This review covers a 94-residue minibinder designed against the Schlafen AlbA-2 domain-containing protein from Dysgonomonas. Models generated every complex described here, and the effects on binding were predicted by scoring those modelled interfaces, so nothing was measured at the bench.

Target sequence: MESQNDEYEELICEEIKKLAAIFLKESGEFYPFAIGIDTSKQIYSIAASNEEEFPDSQTLIDILENNIPLDIIEGKYLLGGICLDIFKYENIDGIQVKKDAIEIRFIREGYYKRKYYVYELRSNGDAIFIKPK
Starting binder sequence: MKLKFDKDVDDPELRQLYFLLVESLRKVDKKIVLVRMPYVGDKLFFEIIRKDGSEIYVEIKIEDPKEGEMTVYIEGDEEDKEKIRKVLEEIKKR

The starting design lay across the target with two elements, its first helix and its second strand. On the helix, binder F19 sat among target L19, F23, F33, S45, I46 and A47, while binder R15 formed a salt bridge with target E15 and Q16 hydrogen-bonded to target E26. The second strand ran along target residues 42 to 49, with the backbones of binder V33, V35, M37 and Y39 hydrogen-bonded to target S49, A47, S45 and I43. Binder L34 rested on target I46, A48 and N67. Near the edge, binder K27, K30 and K51 faced the acidic target stretch E51 to E53. This design was the first lead.

The first variant carried R36→Q + Y39→L, both on the second strand. R36 had a salt bridge with target D71 but sat close to the like-charged K76; Y39 paired with target I43 through its backbone. For variant R36→Q + Y39→L, affinity was predicted to match that of the current lead, which was kept. Q36 now lay on target I46 and hydrogen-bonded to Y77, and L39 made only slight contact with Q42 and I43. The new polar contact may have offset the lost salt bridge.

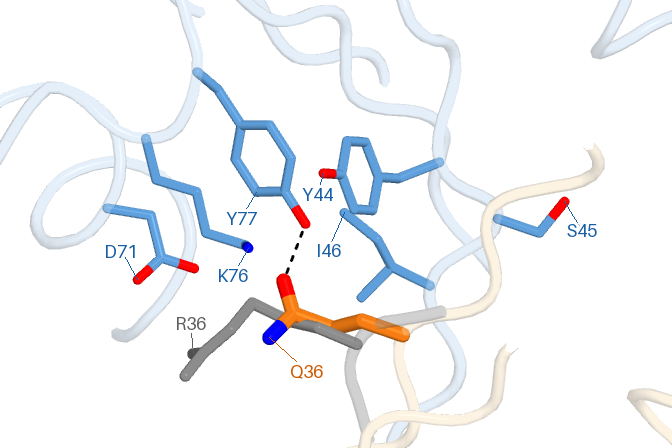
Binder R36→Q beside target Y44, S45, I46, D71, K76 and Y77, with the old side chain gray, the new one orange and the target's residues blue. The close-ups each come from a single predicted structure, whose polar contacts are dashed; the text follows the consensus of the predictions, so the two can differ.

Next came L34→K, a single mutation in the middle of the second strand, where the leucine rested on target I46, A48 and N67. The binder bearing L34→K was predicted to underperform the current lead, which stayed in place. The model could not settle on a reliable placement for the mutated interface, so no new contacts can be read. The likely reason is that a charged lysine is a poor substitute for a nonpolar side chain against I46 and A48.

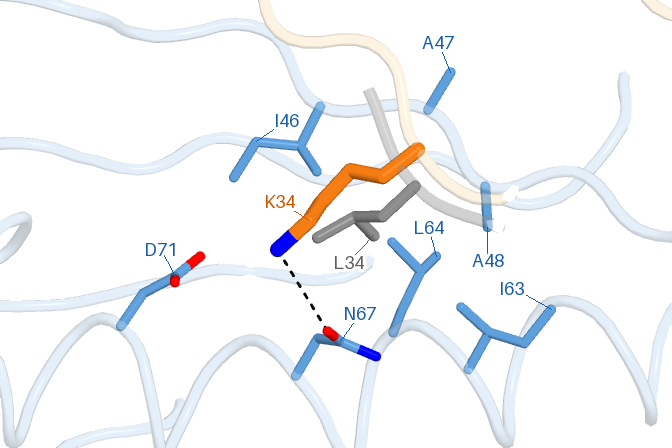
Binder L34→K in its surroundings of target I46, A47, A48, I63, L64, N67 and D71.

The following variant joined F19→Y + P38→V. F19 was the helix residue set among target L19, F23, F33, S45, I46 and A47; P38, on the second strand, touched target Y44. Binding of the target after F19→Y + P38→V was predicted to improve, and this double mutant became the current lead. Y19 kept only F23 as a clear contact, while V38 touched both Q42 and Y44. The shorter contact list at position 19 does not explain the gain, and the two mutations were not separated.

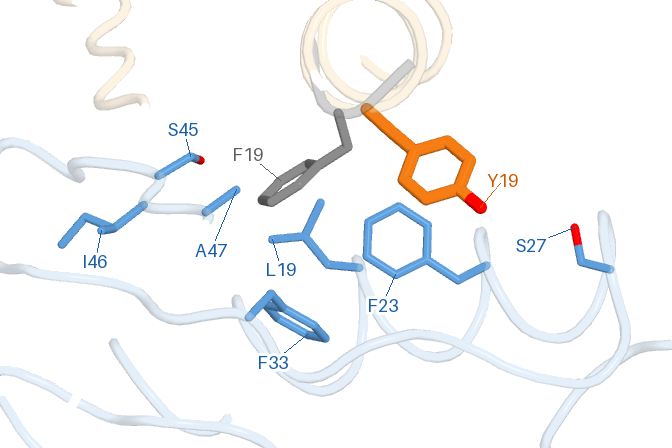
Binder F19→Y near target L19, F23, S27, F33, S45, I46 and A47.

R26→K + K27→R then altered two neighbouring basic residues on the helix. R26 hydrogen-bonded to the backbone of target A48 and to S49, and lay against P55; K27 rested on target E53. The R26→K + K27→R form was predicted to grip the target just as tightly as the current lead, which was retained. K26 kept contact with S49 but lost the hydrogen bonds, and R27 held no lasting contact. Both mutations preserved positive charge beside an acidic stretch, which may be why little changed.

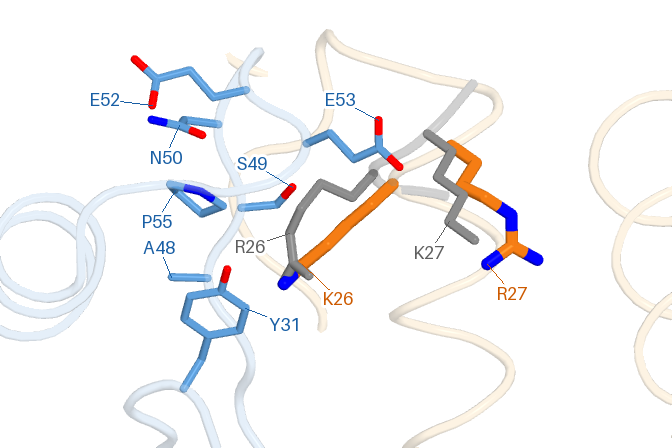
Binder R26→K and K27→R near target Y31, A48, S49, N50, E52, E53 and P55.

Position 26 was changed again in R26→I + K30→E. The arginine had the same hydrogen bonds to A48 and S49, and K30, in the loop after the helix, lay against target E51. Variant R26→I + K30→E had a predicted affinity matched to that of the current lead, which did not change. I26 still touched S49, and E30 made only marginal contact with E51. Putting a negative charge near E51 might have been expected to hurt, but E30 sat at the fringe, where repulsion was perhaps weak.

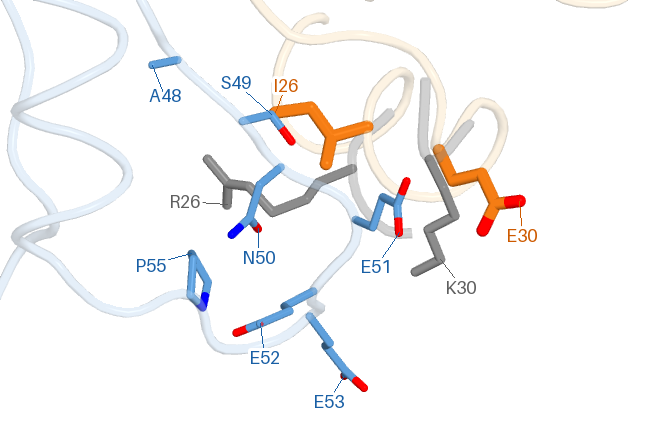
Binder R26→I and K30→E near target A48, S49, N50, E51, E52, E53 and P55.

D11→E lengthened an acidic side chain near the start of the helix. In the current lead, D11 had no lasting contact with the target. The binder bearing D11→E was predicted to perform like the current lead, which was kept. E11 made no lasting contact either, although elsewhere binder Y19 gained contact with target E26 and a hydrogen bond to S27. Keeping the same charge at a site away from the target probably left little to change.

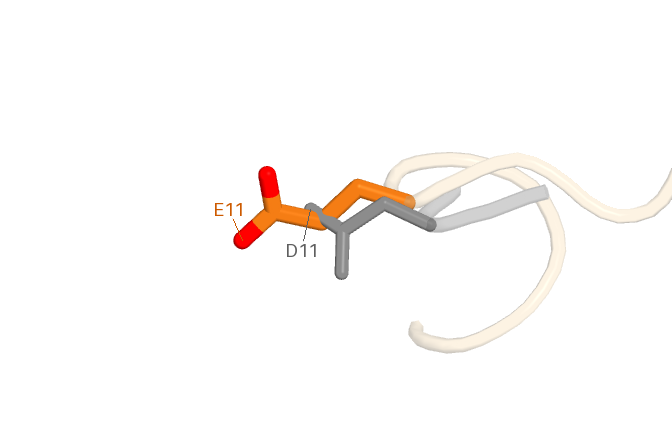
Binder D11→E, with no target residue close enough to be drawn.

Y39→Q tested a strand residue whose backbone hydrogen-bonded to target Q42. Binding after Y39→Q was predicted to remain comparable, and the lead stood. Q39 made only slight contact with Q42, and binder Q16 and V40 lost their contacts with target I22 and Q42. The tyrosine side chain had no listed contact of its own, so replacing it probably cost little.

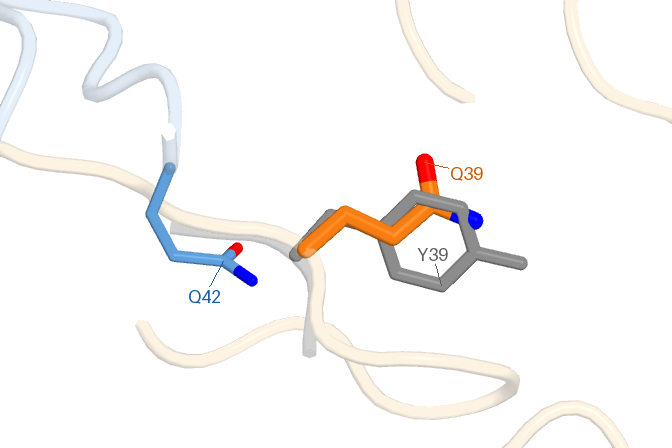
Binder Y39→Q beside target Q42.

E47→Y swapped an acidic residue on the third strand for an aromatic one. E47 made only marginal contact with target K76. The E47→Y form was predicted to grip the target just as tightly as the current lead, which was not replaced. Y47 formed no lasting contact, and binder K51 no longer lay against target E51. With so little contact at the start, there was probably not much for this position to lose.

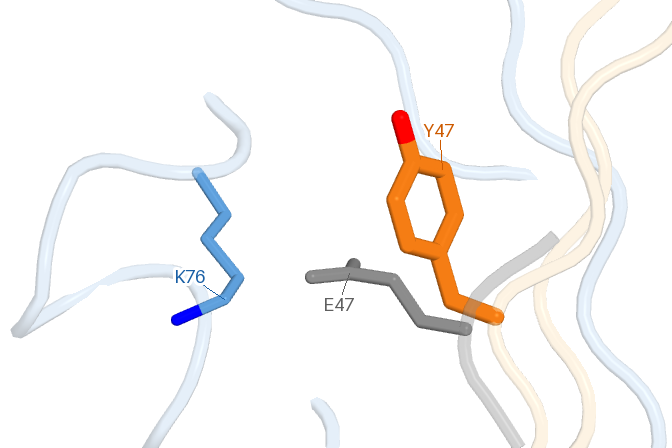
Binder E47→Y beside target K76.

Y19→H returned to the middle of the helix, where the tyrosine lay against target F23. Variant Y19→H had a predicted affinity matched to that of the current lead, which was carried on unchanged. H19 kept the contact with F23. Both side chains are aromatic and partly polar, a likely reason they proved interchangeable here.

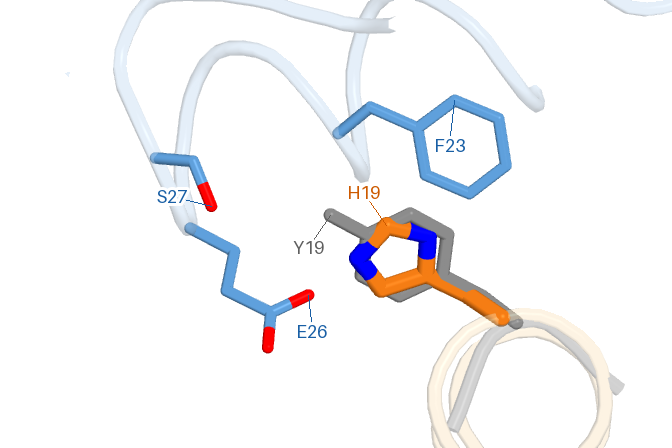
Binder Y19→H near target F23, E26 and S27.

Y18→H + R26→M changed two helix positions. Y18 touched target S45, I46 and A47 and hydrogen-bonded to the backbones of I46 and A47; R26 had its hydrogen bonds to A48 and S49. The binder bearing Y18→H + R26→M was predicted to perform like the current lead, which remained. H18 kept its contacts with S45, I46 and A47 but not the hydrogen bonds, and M26 kept only S49. The retained contacts around an aromatic ring at position 18 may have compensated.

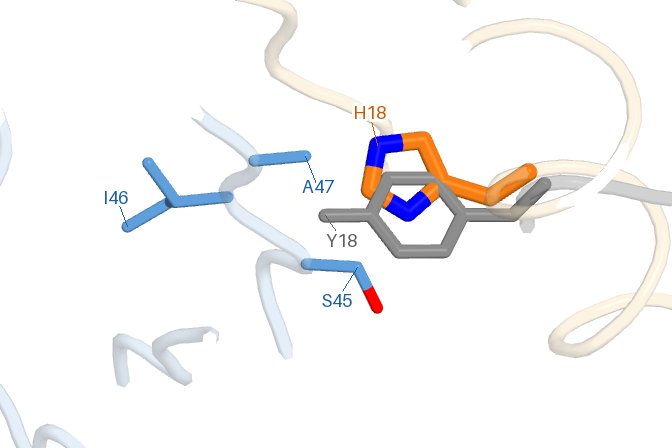
Binder Y18→H near target S45, I46 and A47.

R15→W + R26→D removed two arginines from the helix. R15 held a salt bridge with target E15 and lay against L19 and I22, though close to the like-charged K18; R26 bonded to A48 and S49. Binding after R15→W + R26→D was predicted to deteriorate, so the lead was kept. Neither new residue could be placed with confidence. Loss of positive charge facing an acidic part of the target may have contributed, but the pair does not show which mutation did the harm.

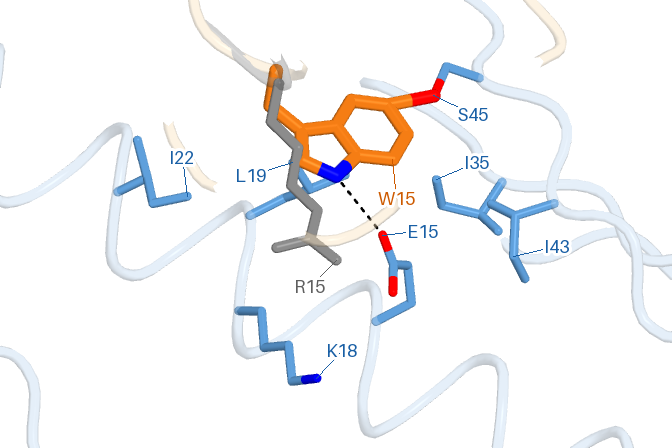
Binder R15→W near target E15, K18, L19, I22, I35, I43 and S45.

V35→I added a little bulk on the second strand, where the backbone of V35 paired with that of target A47. The V35→I form was predicted to grip the target more tightly, and it became the current lead. The backbone pairing was unchanged. Binder R15 gained contact with K18, and Y19 gained E26 and a hydrogen bond to S27, but D11→E had brought the same gains without a better prediction. The contacts therefore leave the improvement unexplained.

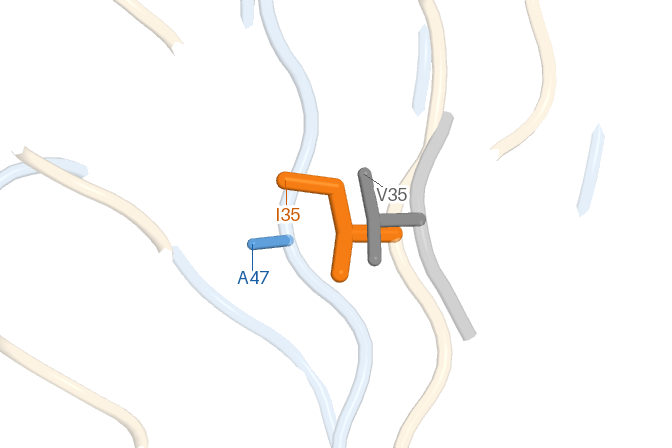
Binder V35→I beside target A47.

R15→S + M37→L followed. R15 had its salt bridge with target E15 and contacts with K18, L19 and I22; M37, on the second strand, paired with S45 through its backbone and touched it. Variant R15→S + M37→L had a predicted affinity below that of the current lead, which was retained. S15 reached only I22, while L37 kept both S45 interactions. The small, uncharged serine is the likelier source of the loss, though the pair does not prove it.

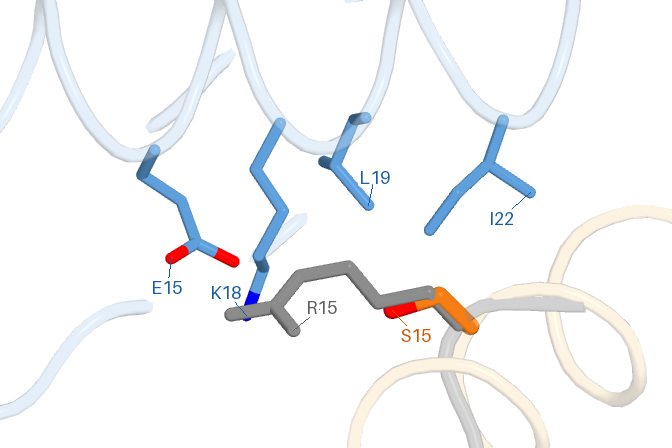
Binder R15→S near target E15, K18, L19 and I22.

R15→N + I32→V put another uncharged residue at position 15, along with a slightly smaller one at I32, a loop residue resting on target S49. The binder bearing R15→N + I32→V was predicted to perform like the current lead, which stayed. N15 lost the salt bridge with E15 but still touched L19 and I22, and V32 kept S49. Losing that salt bridge was evidently not decisive in every setting; asparagine's extra contact, compared with serine, may have helped.

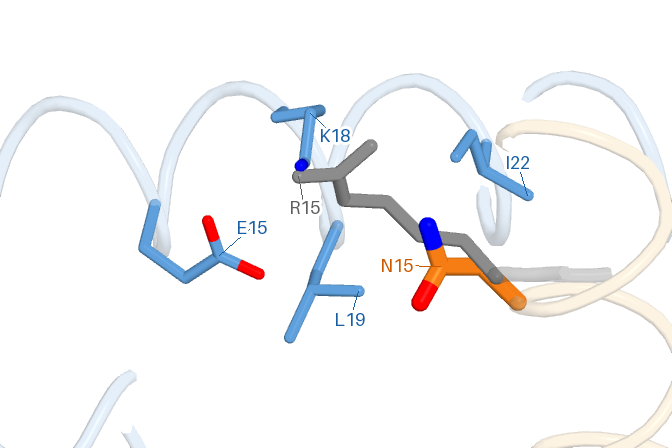
Binder R15→N near target E15, K18, L19 and I22.

Q16→R + R36→E changed charge on both the helix and the second strand. Q16 hydrogen-bonded to target E26 and lay against it. R36 had a salt bridge with D71 and a hydrogen bond to Y77, but sat close to K76. Binding after Q16→R + R36→E was predicted to improve greatly, and this became the current lead. R16 formed a salt bridge with E26, and E36 formed one with K76 while lying near the like-charged D71. Two new pairings of opposite charge are a plausible cause, with the share of each unresolved.

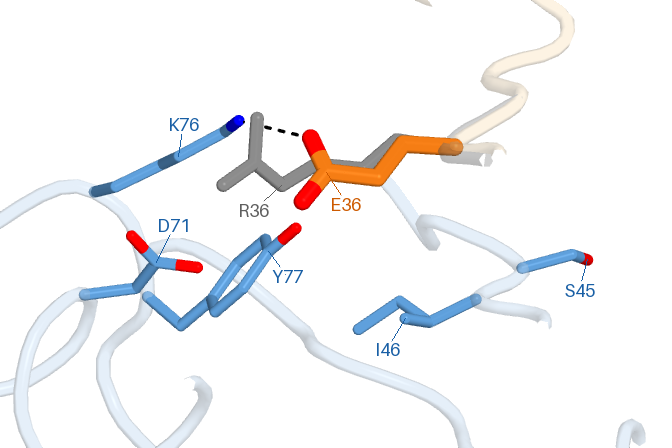
Binder R36→E near target S45, I46, D71, K76 and Y77.

D42→N + E69→K altered a loop residue and one on the fifth strand, neither with any lasting target contact. The D42→N + E69→K form was predicted to grip the target far less tightly than the current lead, which was kept. Neither new residue reached the target, and binder D10 even gained a salt bridge with K18. The contacts do not account for so large a drop; an effect on the binder's own fold is possible but unshown.

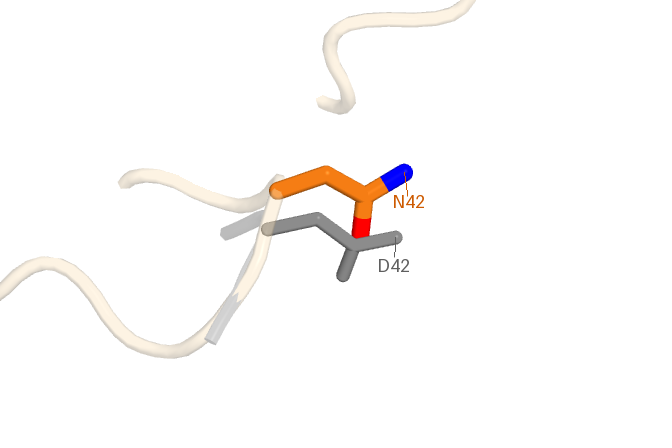
Binder D42→N, with no target residue close enough to be drawn.

P12→K + K27→G changed both ends of the helix's contact surface. P12 made marginal contact with target I22, and K27 lay against E53. Variant P12→K + K27→G had a predicted affinity matched to that of the current lead, which did not change. K12 now rested on I22, while G27 made only slight contact with E53. The gain at one site may have balanced the loss at the other.

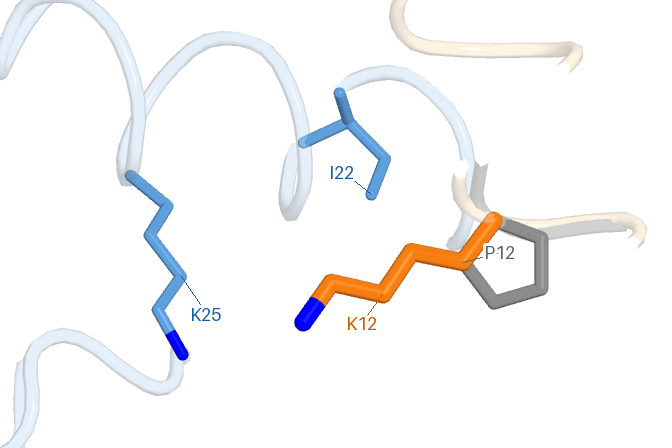
Binder P12→K near target I22 and K25.

R16→Y tested position 16 alone, replacing the arginine that held a salt bridge with target E26. The binder bearing R16→Y was predicted to underperform the current lead, which was retained. Y16 still hydrogen-bonded to E26 and added contact with I22. Those contacts apparently did not make up for the positive charge opposite E26.

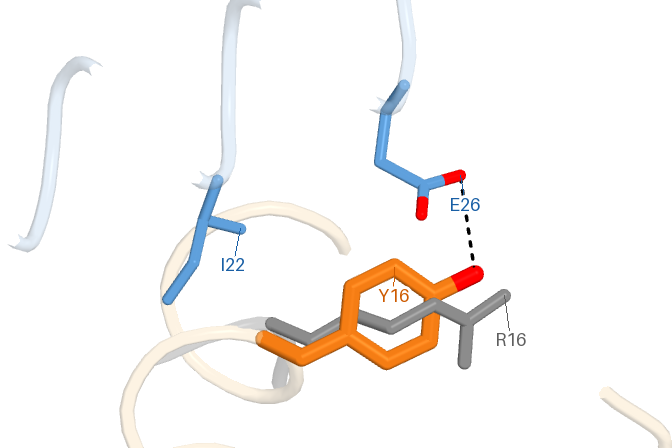
Binder R16→Y beside target I22 and E26.

Y19→F + V38→Q paired a return to phenylalanine with a polar residue on the second strand. Y19 touched target F23 and E26 and hydrogen-bonded to S27; V38 lay against Y44. Binding after Y19→F + V38→Q was predicted to remain comparable, so the lead stood. F19 kept F23 and E26 without the hydrogen bond, and Q38 kept Y44. The preserved aromatic contact with F23 may have mattered more than the bond to S27.

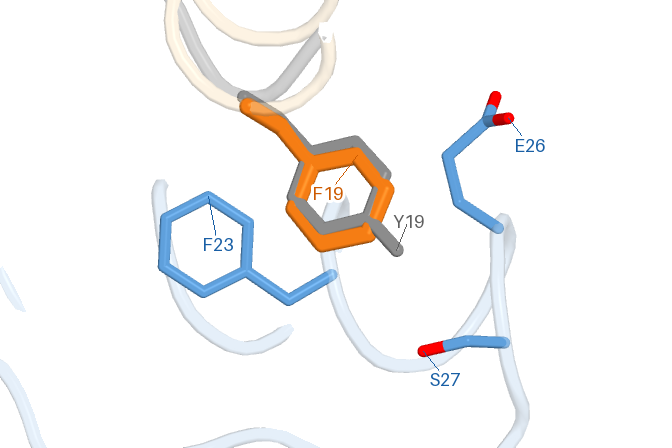
Binder Y19→F near target F23, E26 and S27.

The best design overall was therefore the lead carrying Q16→R, F19→Y, V35→I, R36→E and P38→V, predicted to bind far better than the starting design.

Final binder sequence: MKLKFDKDVDDPELRRLYYLLVESLRKVDKKIVLIEMVYVGDKLFFEIIRKDGSEIYVEIKIEDPKEGEMTVYIEGDEEDKEKIRKVLEEIKKR

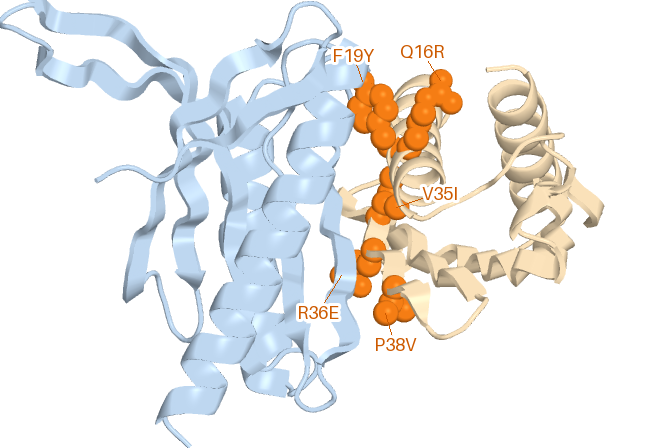
The whole final complex, with the target pale blue, the binder pale orange and the side chains that differ from the start shown as orange spheres.

For this target, the predictions favor a helix and a strand that match its charges and cover its nonpolar surface. At binder position 16, they favor arginine opposite target E26: tyrosine alone there was predicted to be worse. At position 36, glutamate facing K76 looks promising, but it was only tried together with Q16→R. At position 34, a nonpolar side chain such as leucine suits target A48 and I63, and lysine should be avoided. Isoleucine at 35 was favored over valine, for reasons the contacts do not show.

Position 15 is less settled. Arginine pairs with target E15 and is the safest choice; tryptophan and serine appeared only in weaker pairs, while asparagine was tolerated in another. Position 19 wants an aromatic ring against F23, and phenylalanine, tyrosine and histidine all served. At position 26, lysine, isoleucine and methionine were tolerated in pairs, whereas aspartate appeared only in a weaker one. Positions 38 and 39 accepted varied side chains, in keeping with a strand held largely by its backbone.

Finally, distance from the target is no guarantee of safety. D42→N + E69→K touched nothing on the target, yet was predicted to be very costly, so the predictions favor leaving that pair alone.